Interviewer: How does a binder grip a helical surface where greasy side chains lie among acidic ones? That is the problem at this site on ribonuclease VapC from Thermoprotei.

The target: MRIFIDTNLFVYVLLGSDEHERCYEELVSDYSLVTDVLVLDELVWVSKRKYSVPYSISLDFIDNLILPFVNVLQLGEGSWKRARDLMLKYNLKPSDALHVGLMMEEGIEIIVSEDKEFDKVEGVRRKVQSTIRVVSQS

The starting minibinder: DDDDFEDFLDDLEDFIEDNPDDPEIASILKKVVKGFKKLNDSPDKKQRKRMFKMVVYALATLAKKTGNDKLLKILEKFL

The predicted pose of the binder on its target:
Amino acid sequence: MRIFIDTNLFVYVLLGSDEHERCYEELVSDYSLVTDVLVLDELVWVSKRKYSVPYSISLDFIDNLILPFVNVLQLGEGSWKRARDLMLKYNLKPSDALHVGLMMEEGIEIIVSEDKEFDKVEGVRRKVQSTIRVVSQS
Amino acid sequence: DDDDFEDFLDDLEDFIEDNPDDPEIASILKKVVKGFKKLNDSPDKKQRKRMFKMVVYALATLAKKTGNDKLLKILEKFL
């Protein structure tokens, strides 16, 4: 079963969260993992801008912990056309709409994310990292 | 430990050569080897050690799930 990984799990793993590391290791074991190149872009930029992580660290993380274990799917005009409709229907931010648009194009129904906005979308189920949750952040 | 990185790479490369029969595992291991060869040039030793341990644990979990006892034995040296 294929499962889509949103940016925030990767960010927390990169930052050294033990709970998110365990979650990621379980996902590698139990599922066929997918993401998209926009998630990689978001990961590198958020890590730099918000957490002052230099590019060399984010890129090493991608090369060693994402690319061996996660299939990076193609984004194209088909994904965009679906994303356009999702933005209008659900008021999703463009990046989230693109992720969901790609998921719908590929027949992927599950996203790993802490973003409750995905719960609005018919046909998408959110796997909550809270099964391995950092309690102080609730 | 820097010696653990070199031993790990050597052991994985030997495993890939000696076990051509599982292309899915071989594909994962080739990507791991490729990433670690780049990682040796990384200046952040703490992050490198952390990524090393995470990769070893993920591979060990995969080896257990697939019943690959030979690979698991290699990985246990580094856990």
């Amino acid at each position: 079963m294929r499962i889509f990984i949103d940016t925030n799990l990767f960010v927390y793993v990169l930052l050294g969260s033990d709970e998110h590391e365990r979650c990621y290791e379980e996902l590698v074991s139990d599922y066929s993992l997918v993401t998209d190149v926009l998630v990689l872009d978001e990961l590198v930029w958020v890590s730099k801008r918000k957490y002052s992580v230099p590019y060399s660290i984010s890129l090493d993380f991608i090369d060693n912990l994402i690319l061996p274990f996660v299939n990076v799917l193609q984004l194209g005009e088909g994904s965009w056309k679906r994303a356009r409709d999702l933005m209008l229907k659900y008021n999703l931010k463009p990046s989230d709409a693109l992720h969901v648009g790609l998921m719908m194009e590929e027949g992927i129904e599950i996203i790993v994310s802490e973003d409750k906005e995905f719960d609005k979308v018919e046909g998408v189920r959110r796997k909550v990292q809270s099964t391995i949750r950092v309690v102080s952040q609730s | 430990d820097d010696d653990d990185f070199e031993d790990f790479l050597d052991d994985l490369e030997d495993f890939i050569e000696d076990n051509p029969d599982d292309p899915e595992i071989a594909s994962i291991l080739k990507k791991v080897v490729k990433g670690f060869k780049k990682l040796n040039d990384s200046p952040d030793k703490k992050q490198r050690k952390r990524m090393f341990k995470m990769v070893v644990y993920a591979l060990a979990t995969l080896a257990k799930k697939t019943g690959n006892d030979k690979l698991l034995k290699i990985l246990e040296k580094f856990l």

Designer: It has to bury nonpolar surface without stranding charges. Every structure and outcome here is computed, not measured.

Interviewer: Take binder Ile28 to Tyr with Leu39 to Phe.

Designer: Ile28 rests on target Phe69, and Leu39 on target Asp60 and Asn64. The modelled interface deteriorates sharply, with no reliable placement of the binder. Either ring may be too bulky.

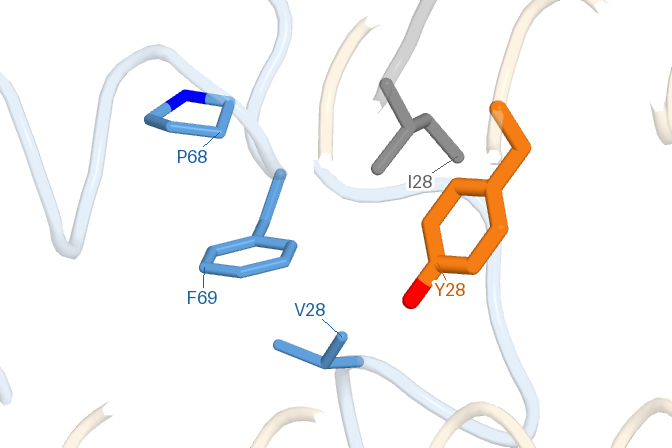
Ile28 to Tyr near target Val28, Pro68 and Phe69, with the old side chain gray, the new orange and the target blue. Each close-up shows one of several predicted models, with close polar atoms joined by dashes; the discussion ignores those that don't recur across predictions.

Interviewer: What about Phe36 to Gln with Met51 to Ile?

Designer: Phe36 touches target Asn64 and hydrogen-bonds to it through the backbone; Met51 meets target Asp60, Phe61 and Leu65. Predicted binding is greatly improved, making this mutant the incumbent, on which further substitutions build. Gln36 adds a side-chain hydrogen bond to Asn64, while Ile51 lies against Asp60 and Asn64. Engaging that amide more fully may help, though neither substitution can claim the credit alone.

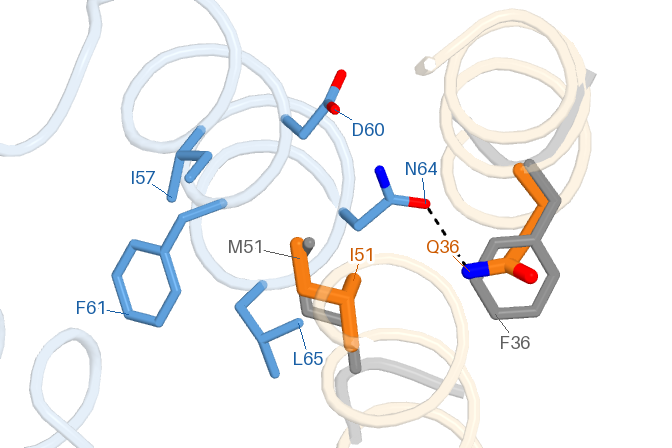
Met51 to Ile and Phe36 to Gln, with target Asp60, Phe61, Asn64 and Leu65.

Interviewer: Lys31 to Ile, Leu59 to Ile and Leu62 to Met?

Designer: On the target, Lys31 contacts Pro68, Leu59 contacts Phe69, and Leu62 grazes Val28 and Ser29. Predicted binding is much reduced. No dependable pose emerges, so contacts cannot explain why.

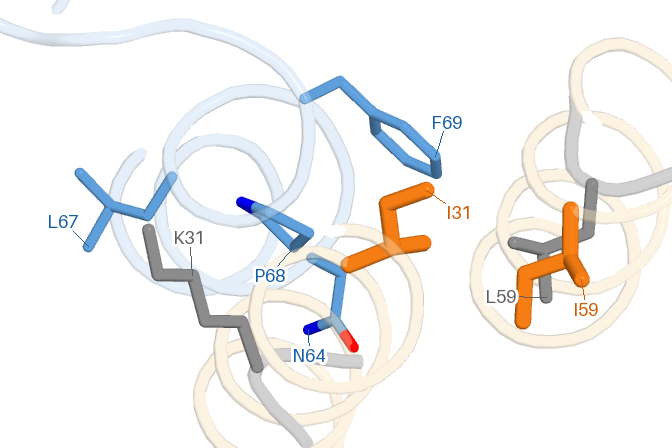
Lys31 to Ile and Leu59 to Ile, overlaid on the earlier pose near target Pro68 and Phe69.

Interviewer: And Met54 to Leu?

Designer: Met54, in the binder's third helix, sits against target Glu21 and Leu65. Predicted binding is essentially unchanged, so methionine stays. Leucine keeps both contacts, presumably because it is similarly sized and nonpolar.

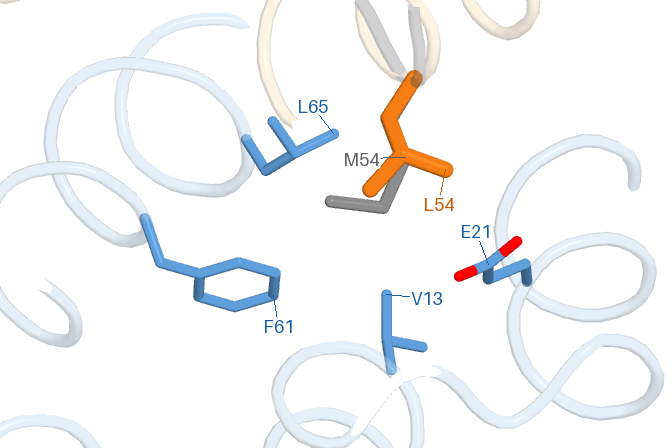
Met54 to Leu beside target Glu21 and Leu65.

Interviewer: How does Leu59 to Phe fare?

Designer: Leu59 leans on target Phe69. The modelled interface deteriorates severely, leaving no trustworthy pose. There is probably too little room for a rigid ring.

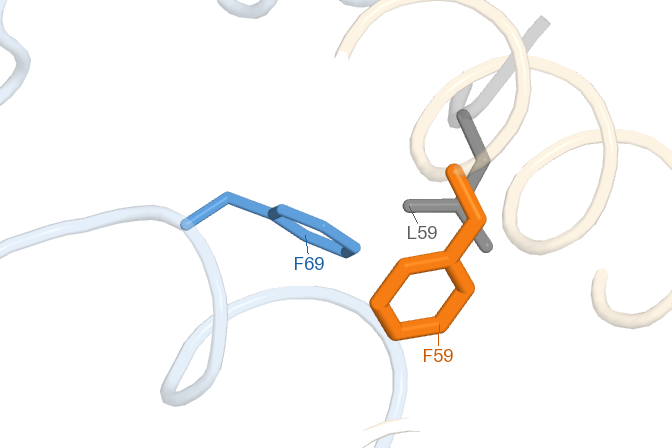
Leu59 to Phe beside target Phe69.

Interviewer: Lys38 to Asn with Gln47 to Met?

Designer: Lys38 forms a salt bridge with target Asp63, and Gln47 touches target Ile57. The modelled interface holds level, and the incumbent stays. Met47 still meets Ile57, while Asn38 only brushes target Asp60 and Asp63, suggesting the bridge is dispensable.

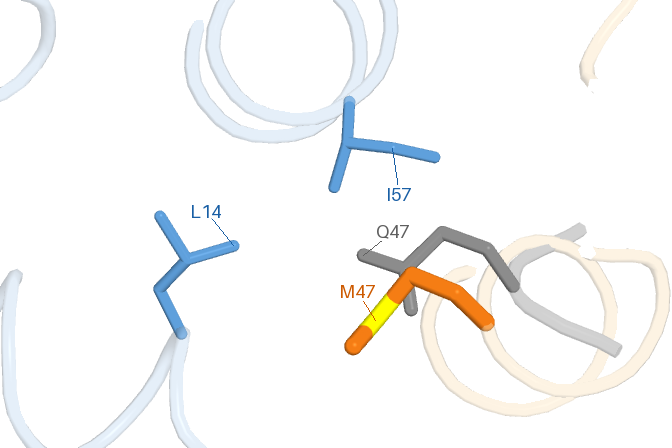
Gln47 to Met near target Leu14 and Ile57.

Interviewer: What happens with Ala58 to Leu?

Designer: Ala58 reaches only target Phe69. The modelled interface improves, and this mutant becomes the incumbent. Leu58 spans target Tyr24, Glu25, Val28 and Phe69, apparently filling space that a methyl group leaves empty. Binder Ile51 also gains contact with target Leu65, and binder Leu62 with target Val28 and Phe69.

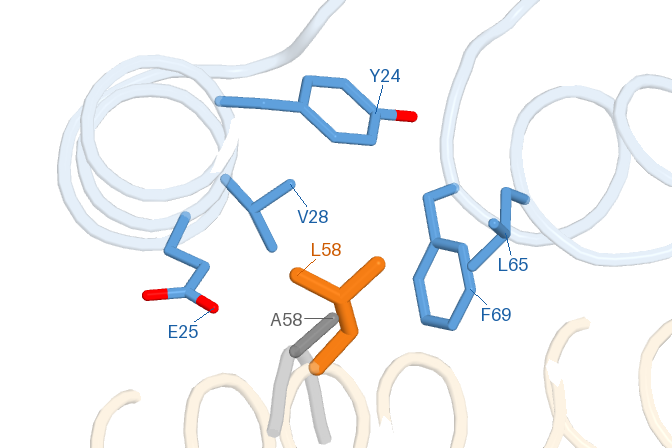
Ala58 to Leu among target Tyr24, Glu25, Val28 and Phe69.

Interviewer: Tyr57 to His with Leu58 to Met?

Designer: Tyr57 lies on target Glu25, and Leu58 occupies the patch just described. Predicted binding is about unchanged, and neither is kept. Met58 covers the same patch, while His57 hardly reaches Glu25. Binder Lys65 gains a salt bridge to target Asp30, perhaps offsetting the lost bridges of binder Lys38 and Arg50 and Thr61's lost contact with target Ser29.

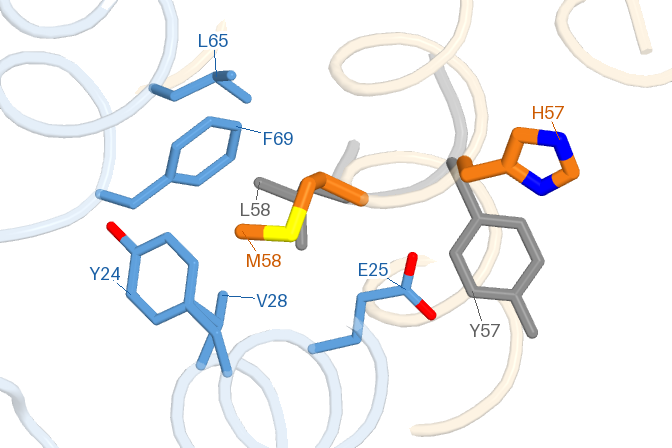
Leu58 to Met and Tyr57 to His, with target Tyr24, Glu25 and Phe69.

Interviewer: Consider Lys38 to Tyr with Ile51 to Asn.

Designer: Lys38 pairs with target Asp63; Ile51 meets target Asp60, Asn64 and Leu65. Predicted binding is strongly reduced. Tyr38 finds no steady partner, and binder Lys65 loses its hydrogen bonds to the target backbone. Asn51 bonds to Asp60 and still touches Leu65, but burying its polar amide may cost more than that repays.

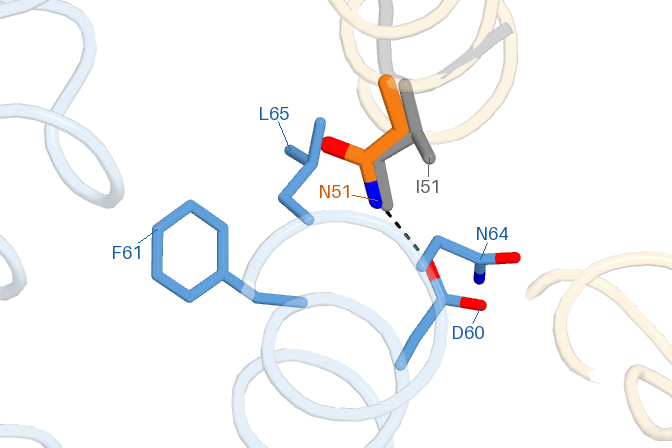
Ile51 to Asn near target Asp60, Asn64 and Leu65.

Interviewer: Val32 to Met with Arg50 to Gln?

Designer: Val32 touches target Pro68. Arg50 hydrogen-bonds to the backbone of target Val13 and Leu14 and pairs with Glu21. Here the modelled interface deteriorates greatly. Met32 retains Pro68, but Gln50 holds nothing steadily, and binder Lys65 loses its backbone bonds. Removing arginine's reach and charge is the likelier cause.

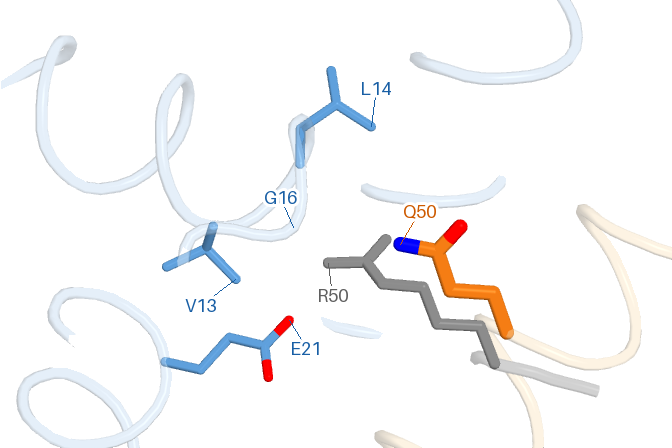
Arg50 to Gln near target Val13, Leu14 and Glu21.

Interviewer: Lys38 to Ala, Leu58 to Tyr and Lys65 to Tyr?

Designer: Lys38 bridges to target Asp63, and Leu58 fills its patch. Lys65 bonds to the backbone of target Val28 and Tyr31 and touches Ser29. Predicted binding is heavily reduced. Ala38 loses contact, Tyr65 keeps only Ser29, and Tyr58 gives up Val28 while reaching target Leu65 and the Glu21 backbone. Lost hydrogen bonds and crowding could both contribute.

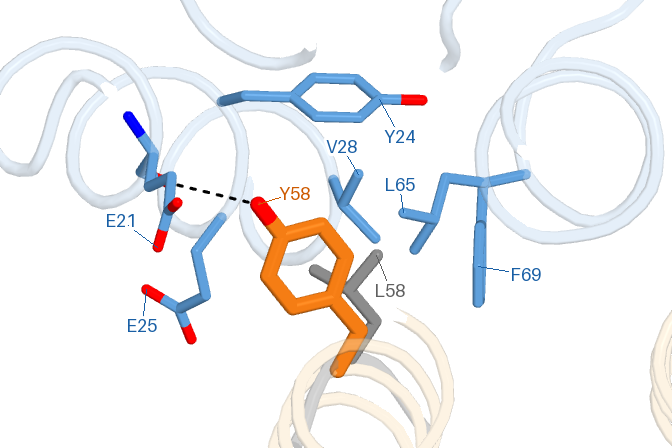
Leu58 to Tyr among target Glu21, Tyr24, Leu65 and Phe69.

Interviewer: What of Ile28 to Glu, Met54 to Lys and Leu59 to Met?

Designer: On the target, Ile28 skims Pro68 and Phe69, Met54 meets Glu21 and Leu65, and Leu59 meets Phe69. The modelled interface deteriorates badly. Lys54 gains a salt bridge to Glu21, Met59 keeps Phe69, and Glu28 grazes Pro68. Placing charges beside nonpolar surface may outweigh the new bridge.

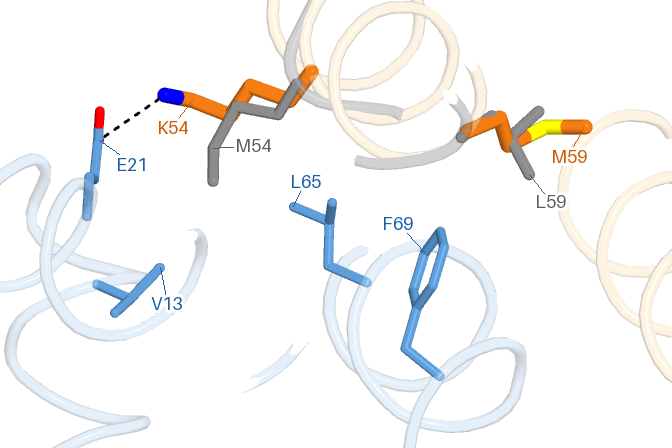
Met54 to Lys and Leu59 to Met, with target Glu21, Leu65 and Phe69.

Interviewer: Met54 to Asn, Val55 to Met and Tyr57 to Ser?

Designer: Met54 covers target Glu21 and Leu65, Val55 target Asn64 and Leu65, and Tyr57 target Glu25. Predicted binding is drastically reduced, and the pose is uncertain. The shorter polar side chains plausibly sacrifice packing, though Met55 might also crowd its neighbours.

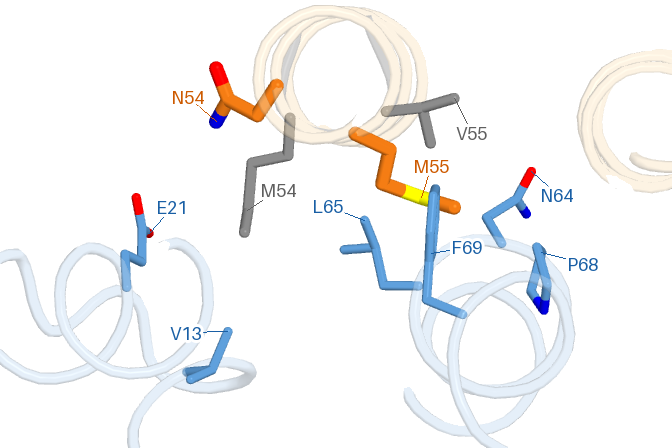
Val55 to Met and Met54 to Asn, overlaid on the earlier pose near target Glu21, Asn64 and Leu65.

Interviewer: And Ser42 to His?

Designer: Ser42, in a binder loop, hydrogen-bonds to target Asp60. Predicted binding is reduced. His42 keeps that bond and adds packing against target Ser56 and Asp60, so the contacts leave the loss unexplained.

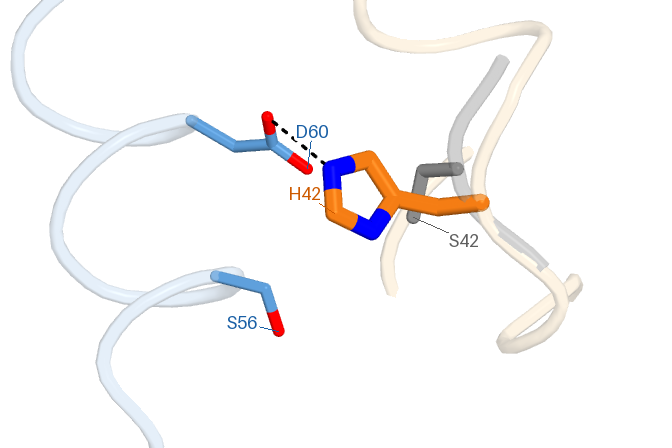
Ser42 to His beside target Ser56 and Asp60.

Interviewer: Val55 to Thr, Tyr57 to Arg and Thr61 to Ile?

Designer: On the target, Val55 touches Asn64 and Leu65, Tyr57 touches Glu25, and Thr61 touches Ser29. The modelled interface improves, and all three join the incumbent. Arg57 forms salt bridges with target Glu21 and Glu25, Ile61 spreads over target Glu25, Val28 and Ser29, and Thr55 makes only glancing contact. Charge pairing and broader packing probably help, in unknown shares.

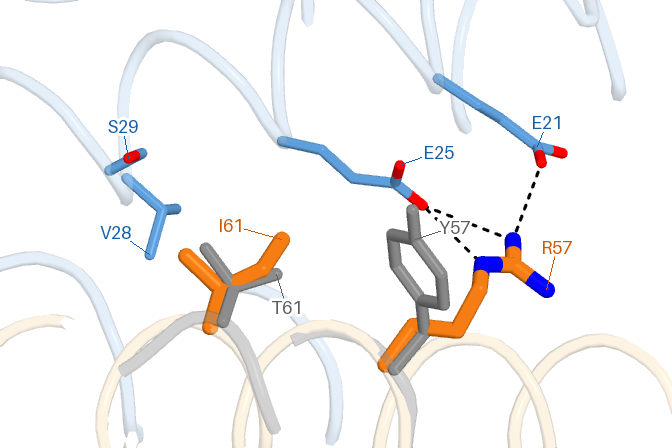
Thr61 to Ile and Tyr57 to Arg, with target Glu21, Glu25, Val28 and Ser29.

Interviewer: How about Asp4 to Glu?

Designer: Asp4, in the binder's first helix, has no lasting target contact. Predicted binding is effectively unchanged, so aspartate remains. Glu4 likewise seems too distant to matter.

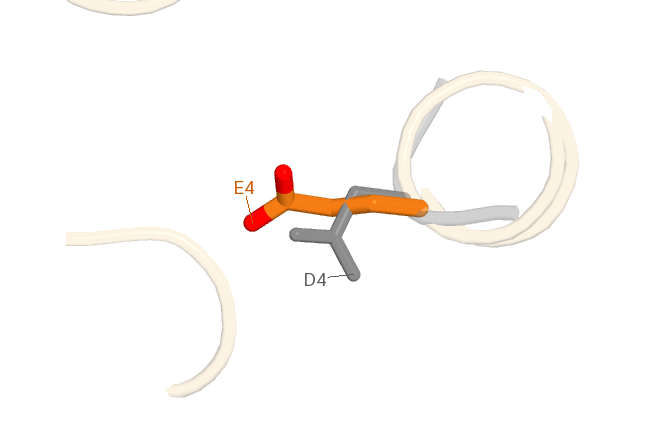
Asp4 to Glu, with no target residue near enough to draw.

Interviewer: Asp7 to Glu with Ile28 to Val?

Designer: Asp7 has no steady target partner, and Ile28 just brushes target Pro68. The modelled interface stays much the same, and the incumbent stands. Glu7 remains unengaged and the valine only skims target Pro68 and Phe69, so probably little is at stake.

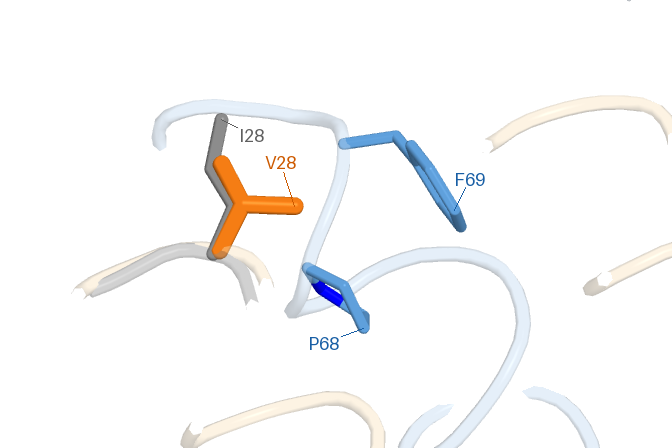
Ile28 to Val near target Pro68 and Phe69.

Interviewer: Which design comes out best overall?

Designer: The one carrying Gln36, Ile51, Thr55, Arg57, Leu58 and Ile61. Its predicted binding is greatly improved over the start, and its interface is modelled with confidence.

Its sequence: DDDDFEDFLDDLEDFIEDNPDDPEIASILKKVVKGQKKLNDSPDKKQRKRIFKMTVRLLAILAKKTGNDKLLKILEKFL

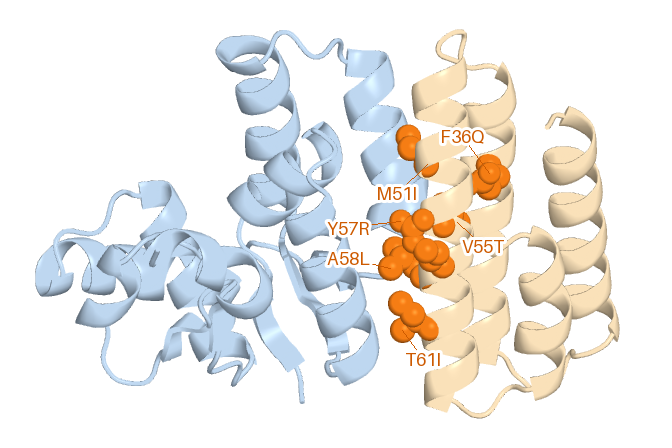
The final complex, target pale blue and binder pale orange, with side chains that differ from the start as orange spheres.

Interviewer: So what does this target want from a binder?

Designer: The predictions favor medium-sized nonpolar side chains along the binder's third helix: isoleucine at 51 and 61, leucine or methionine at 54 and 58, and leucine at 59 and 62. Together they cover target Tyr24, Val28, Leu65 and Phe69. Only the gain from Leu58 is isolated.

Around that core, they favor polar partners: Gln36 for target Asn64, Arg50 and Arg57 for the acidic patch of target Glu21 and Glu25, and Arg50 and Lys65 for the target backbone.

They disfavor phenylalanine at binder position 59 and histidine at 42. Less certainly, because these come in combinations, they argue against polar residues at 51 or 54, tyrosine at 58, and giving up Arg50 or Lys65.